# Reading the interface between a minibinder and an HPt domain

The starting design is a 90-residue minibinder that lays its first and third helices across a mostly helical surface of its target, an HPt domain-containing protein from Cytophagales.

Target sequence: MDFSYLNSISDGDLDFVQQFVSTFENNTANIVASMKKAYENGSKDDLKKLAHQLKPSLQMLELETLQISVDIQDDPEAATAETIAAIEKDCLDAVVALKAEYNL

Starting design: NHLSDAAQNRYNFYQDLFNIAMIILNHAIALGLPEVIKDTEKFLKVIQKKLDKILAGESEYDEEEQDEADRILLELLDQYGRASLAKKNQ

The binder's helix 1 runs from target K37 to target D13, while helix 3 crosses target H52, P56, M60 and Y5. Every structure and binding effect here is computed, not measured. Mutations are always in the binder, and target residues are marked as such.

## Round 1

L77, in helix 3, touches target Y5, I9 and M60. What does the more flexible L77M do?

Result: Predicted binding is unchanged, and the start remains the running best. Methionine trades target M60 for target F16, apparently an even hydrophobic exchange.

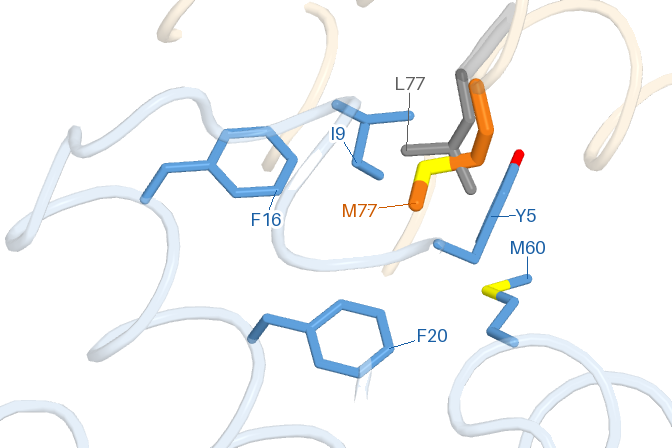
L77M near target Y5, I9, F16 and M60, with the old side chain gray, the new orange and the target's residues blue. Only one of the repeated predictions is pictured each time, with dashes for its possible hydrogen bonds; a bond that most other predictions lack is treated as absent in the text.

## Round 2

E63, in helix 3, rests against target H52. Does removing its charge with E63Q matter?

Result: The mutation is predicted to be neutral and is not kept. Glutamine makes the same contact, suggesting the charge is dispensable.

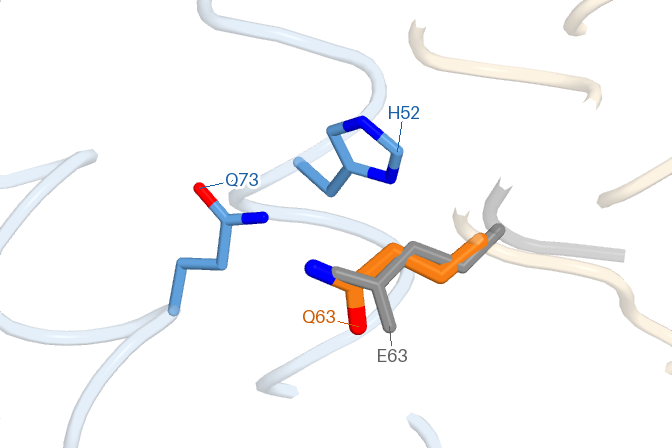
E63Q beside target H52 and Q73.

## Round 3

In helix 3, L74 touches target M60, and L77 touches target Y5, I9 and M60. How do L74F and L77M fare together?

Result: Computed binding goes up, making this the running best. F74 spans target Y5, P56, Q59 and M60, while M77 loses target I9. Binder L73 also meets target M60, and binder D16 hydrogen-bonds to target N27. Since L77M alone is neutral, the broad aromatic ring probably supplies the gain.

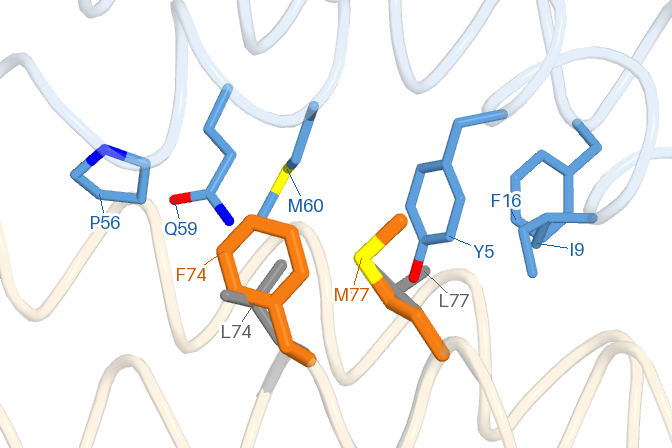
L74F and L77M among target Y5, I9, P56, Q59 and M60.

## Round 4

D70, in helix 3, touches target P56, as does F74. What follows from making one hydrophobic and giving the other a hydroxyl, with D70L and F74Y?

Result: The pair underperforms in silico and is dropped. L70 keeps its contact, but Y74 loses target P56 and Q59, and binder L73 leaves target M60. The hydroxyl may displace the ring, though leucine could also be responsible.

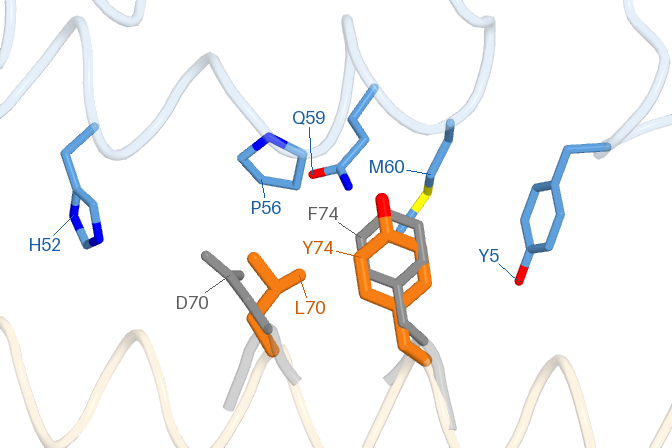
F74Y and D70L near target Y5, P56, Q59 and M60.

## Round 5

D5, in helix 1, forms a salt bridge with target K37. Does the longer acid of D5E change things?

Result: Computed binding holds level, so D5 stays. Glutamate keeps the bridge and adds packing against the same lysine, seemingly worth little.

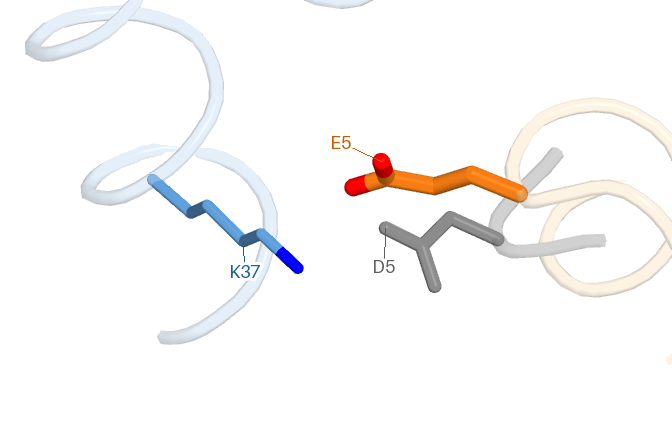
D5E beside target K37.

## Round 6

I23, in helix 1, nestles against target F16, Q19 and F20. What happens with I23R?

Result: Predicted binding is greatly reduced, and I23 stays. No reliable bound arrangement emerges, so there are no contacts to interpret. A long, charged side chain plausibly fits poorly against these phenylalanines.

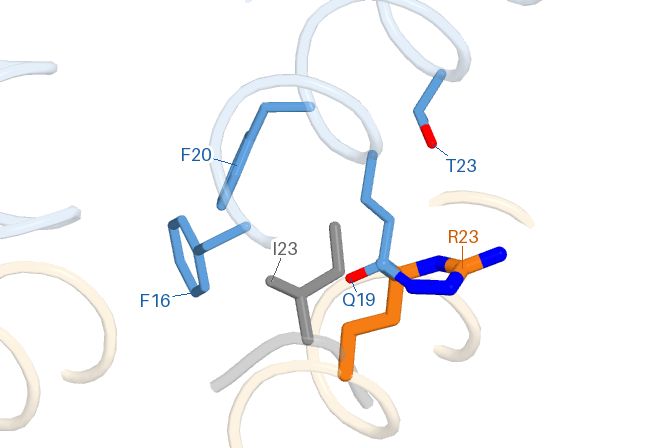
I23R with target F16, Q19, F20 and T23.

## Round 7

D5 still pairs with target K37. What if D5F replaces that charge with a ring?

Result: The mutation is expected to help and joins the running best. F5 lies across target S34, K37, A38, D46 and L50. Covering this patch probably outweighs losing the salt bridge and, elsewhere, the hydrogen bond from binder D16 to target N27.

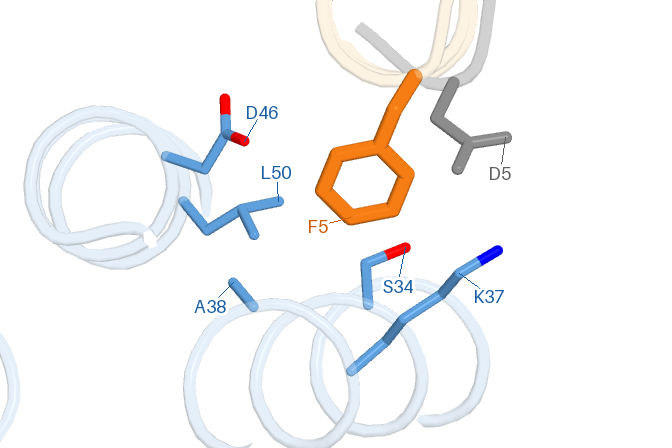
D5F among target S34, K37, A38, D46 and L50.

## Round 8

F74 now contacts target Y5, P56 and M60, while L85, late in helix 3, grazes target D11. What do F74L and L85D do?

Result: Computed binding goes down, and neither is kept. L74 reaches only target M60, and D85 puts negative charge near target D11. Lost packing and repulsion could both contribute.

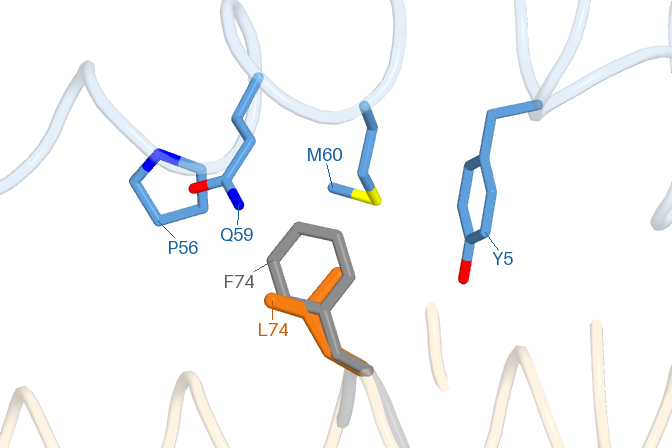
F74L near target Y5, P56, Q59 and M60.

## Round 9

F5 covers the patch around target K37 and L50, and Y80, in helix 3, leans on target F16. How does F5R with Y80H compare?

Result: The pair is predicted to be strongly deleterious and is discarded. R5 forms a salt bridge with target D46 but abandons the remaining patch, and binder N9 loses its hydrogen bond to target S34. H80 keeps its contact and hydrogen-bonds to the backbone of target I9. Losing F5 seems the likelier cause, though neither mutation is tested alone.

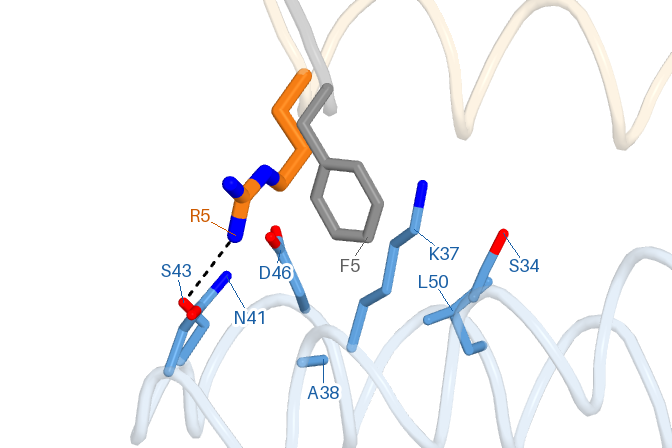
F5R near target S34, K37, D46 and L50.

## Round 10

Binder D16, in helix 1, touches target N27, and D70 touches target P56. What comes of replacing both acids through D16F and D70A?

Result: Predicted binding is improved, and both enter the running best. Binder F16 reaches target T23, N27, S57 and M60, while A70 keeps target P56, now joined there by binder F13. Wider packing and less charge to bury may both help, but their shares cannot be separated.

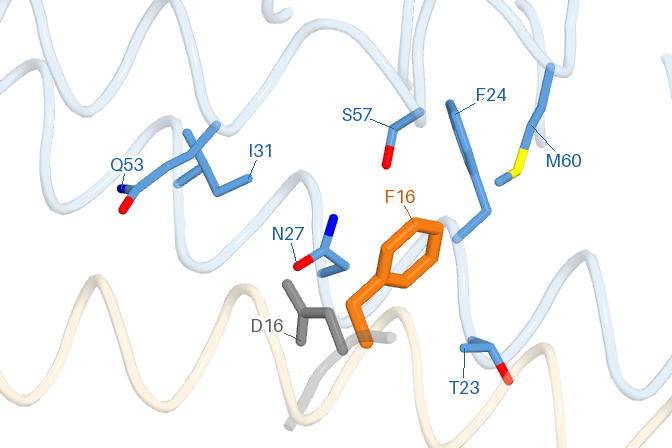
D16F among target T23, N27, S57 and M60.

## Round 11

A30, in helix 1, makes no lasting target contact, and L85 only brushes target D11. Do A30G and L85K shift the balance?

Result: The pair is predicted to be neutral and is set aside. K85 hydrogen-bonds to target S8 and touches target D11, but water may compete for such peripheral contacts.

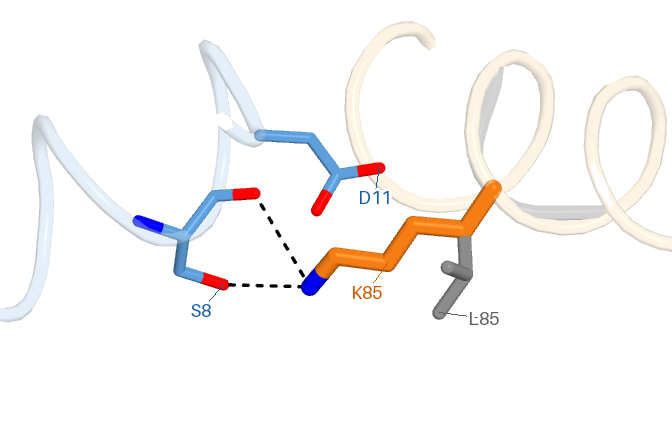
L85K beside target S8 and D11.

## Round 12

In helix 1, A6 skims target D46, while H27 hydrogen-bonds to target D15 and touches target F16. What about shrinking both with A6G and H27S?

Result: Computed binding stays about the same, and the running best stands. G6 has no stable contact, and S27 hydrogen-bonds to target D13, perhaps compensating for the lost ring.

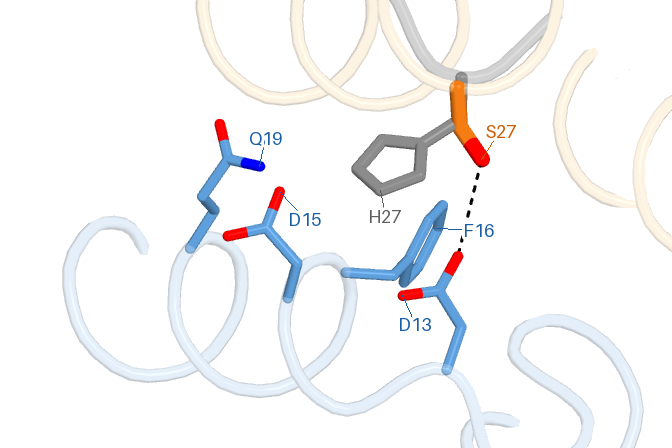
H27S near target D13, D15 and F16.

## Round 13

E63 now touches target H52 and hydrogen-bonds to target Q73. How does the nonpolar E63V fare?

Result: It performs comparably in silico and is not adopted. Valine keeps only the histidine contact, so the hydrogen bond appears to add little.

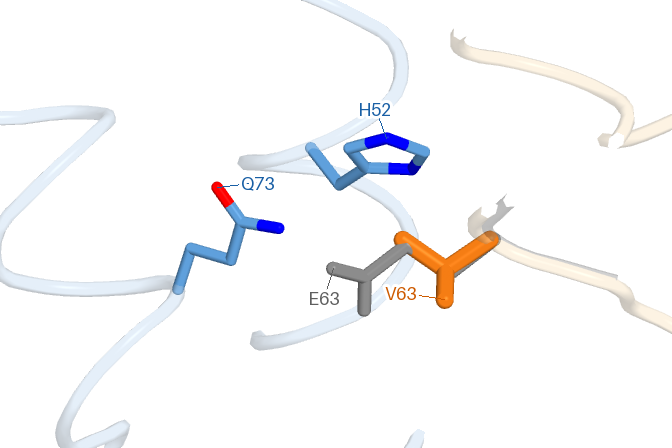
E63V beside target H52 and Q73.

## Round 14

M77 sits against target Y5, I9 and M60. What does a ring do here, in M77F?

Result: Predicted binding is unchanged, so M77 stays. F77 gains target F16 and F20 but loses target M60, possibly another even trade.

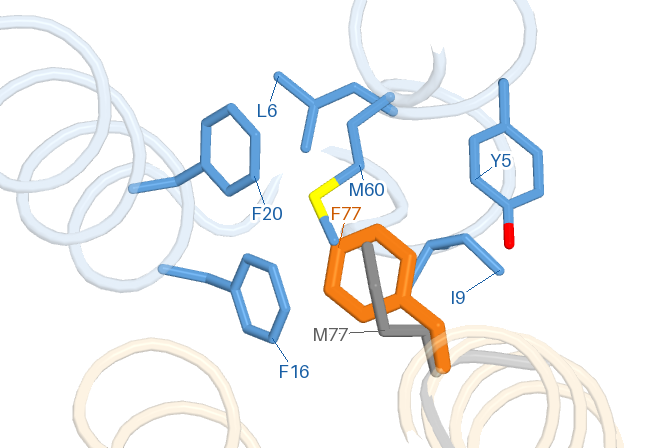
M77F among target Y5, I9, F16, F20 and M60.

## Round 15

F13, in helix 1, lies on target Q53 and P56. Does the polar ring of F13H make a difference?

Result: Little effect is expected, and F13 remains. Histidine loses target P56 but hydrogen-bonds to the backbone of target Q53, which may offset the loss.

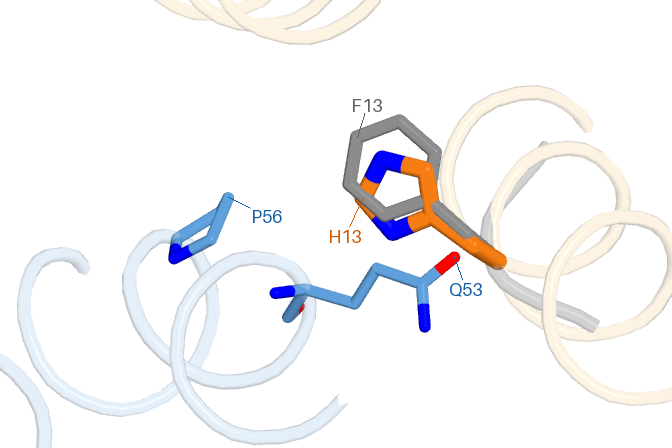
F13H beside target Q53 and P56.

## Round 16

A6 lightly contacts target D46, and I23 meets target F16 and Q19. What do A6G and I23T bring?

Result: Computed binding holds steady, and neither is carried forward. G6 makes no consistent contact, while T23 keeps both partners and hydrogen-bonds to target Q19. Its isoleucine-like branching probably preserves the fit.

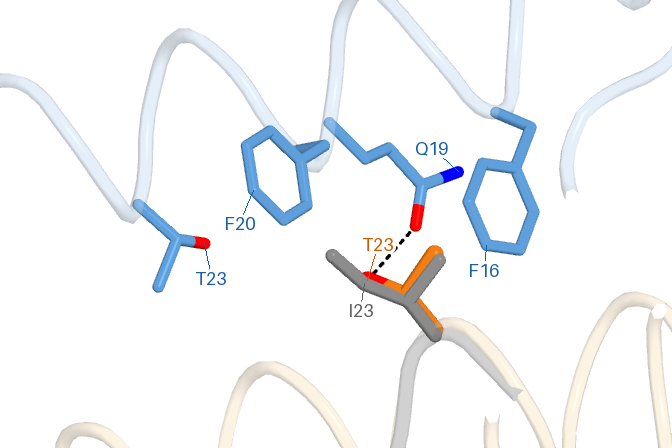
I23T near target F16, Q19 and F20.

## Round 17

N19, in helix 1, grazes target T23, and M77 contacts target Y5, I9 and M60. What if N19D and M77E make both acidic?

Result: The pair is predicted to be neutral, leaving the running best in place. D19 remains marginal. E77 keeps methionine's partners and hydrogen-bonds to target Y5, while binder D78 loses that bond. This handover may explain why the charge is tolerated.

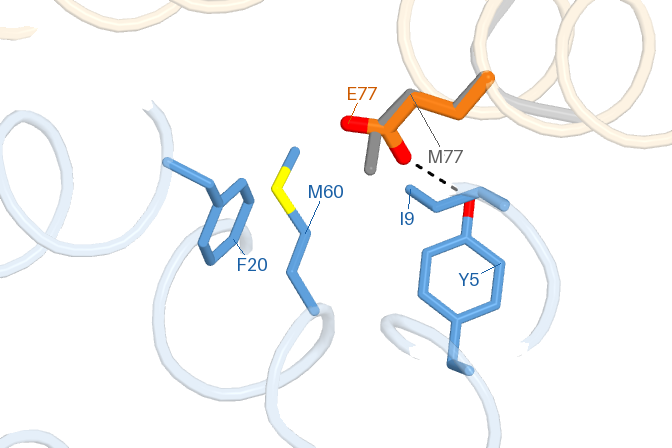
M77E among target Y5, I9 and M60.

## Round 18

I23 still rests on target F16 and Q19. What does I23T do alone?

Result: Predicted binding is unchanged, and I23 stays. Threonine again hydrogen-bonds to target Q19, and binder I24 meets target F16. Arginine's effect here therefore probably reflects size or charge more than polarity alone.

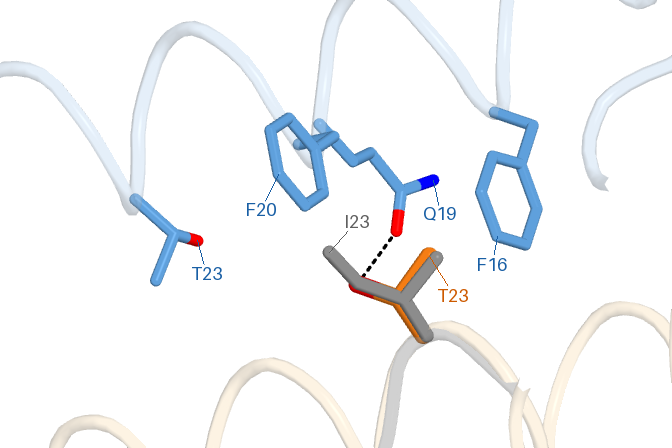
I23T beside target F16, Q19, F20 and T23.

## What this target wants

The overall best comes from round 10. It carries D5F, D16F, D70A, L74F and L77M, and far outperforms the start in silico.

Final design: NHLSFAAQNRYNFYQFLFNIAMIILNHAIALGLPEVIKDTEKFLKVIQKKLDKILAGESEYDEEEQDEAARILFELMDQYGRASLAKKNQ

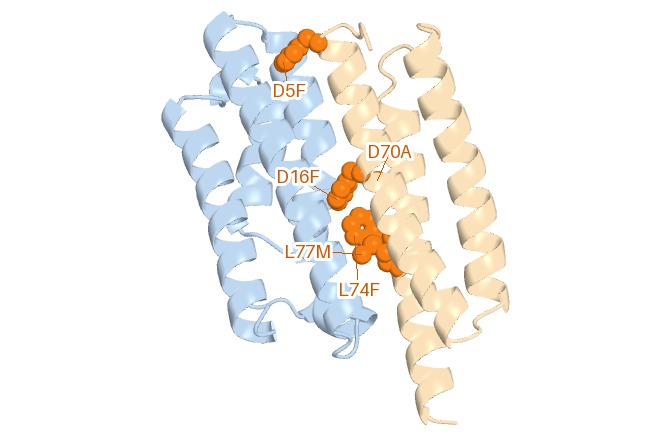
The final complex, with the target pale blue, the binder pale orange and side chains that differ from the start as orange spheres.

The predictions favor phenylalanine where it can span several target residues: at binder position 5, beside target K37 and L50; at 74, across target Y5, P56 and M60; and at 16, near target T23 and M60, when paired with alanine at 70. Around these, binder N9, Y61, Q66 and D67 supply modelled hydrogen bonds and K88 a salt bridge, all untested by mutation.

Binder position 23 suits a compact, branched side chain, while 13, 27, 63 and 77 accept varied chemistry without predicted gain. The predictions argue against arginine at 23 and, less certainly because they come in pairs, against arginine at 5 with histidine at 80, leucine at 70 with tyrosine at 74, and leucine at 74 with an acid at 85 facing target D11.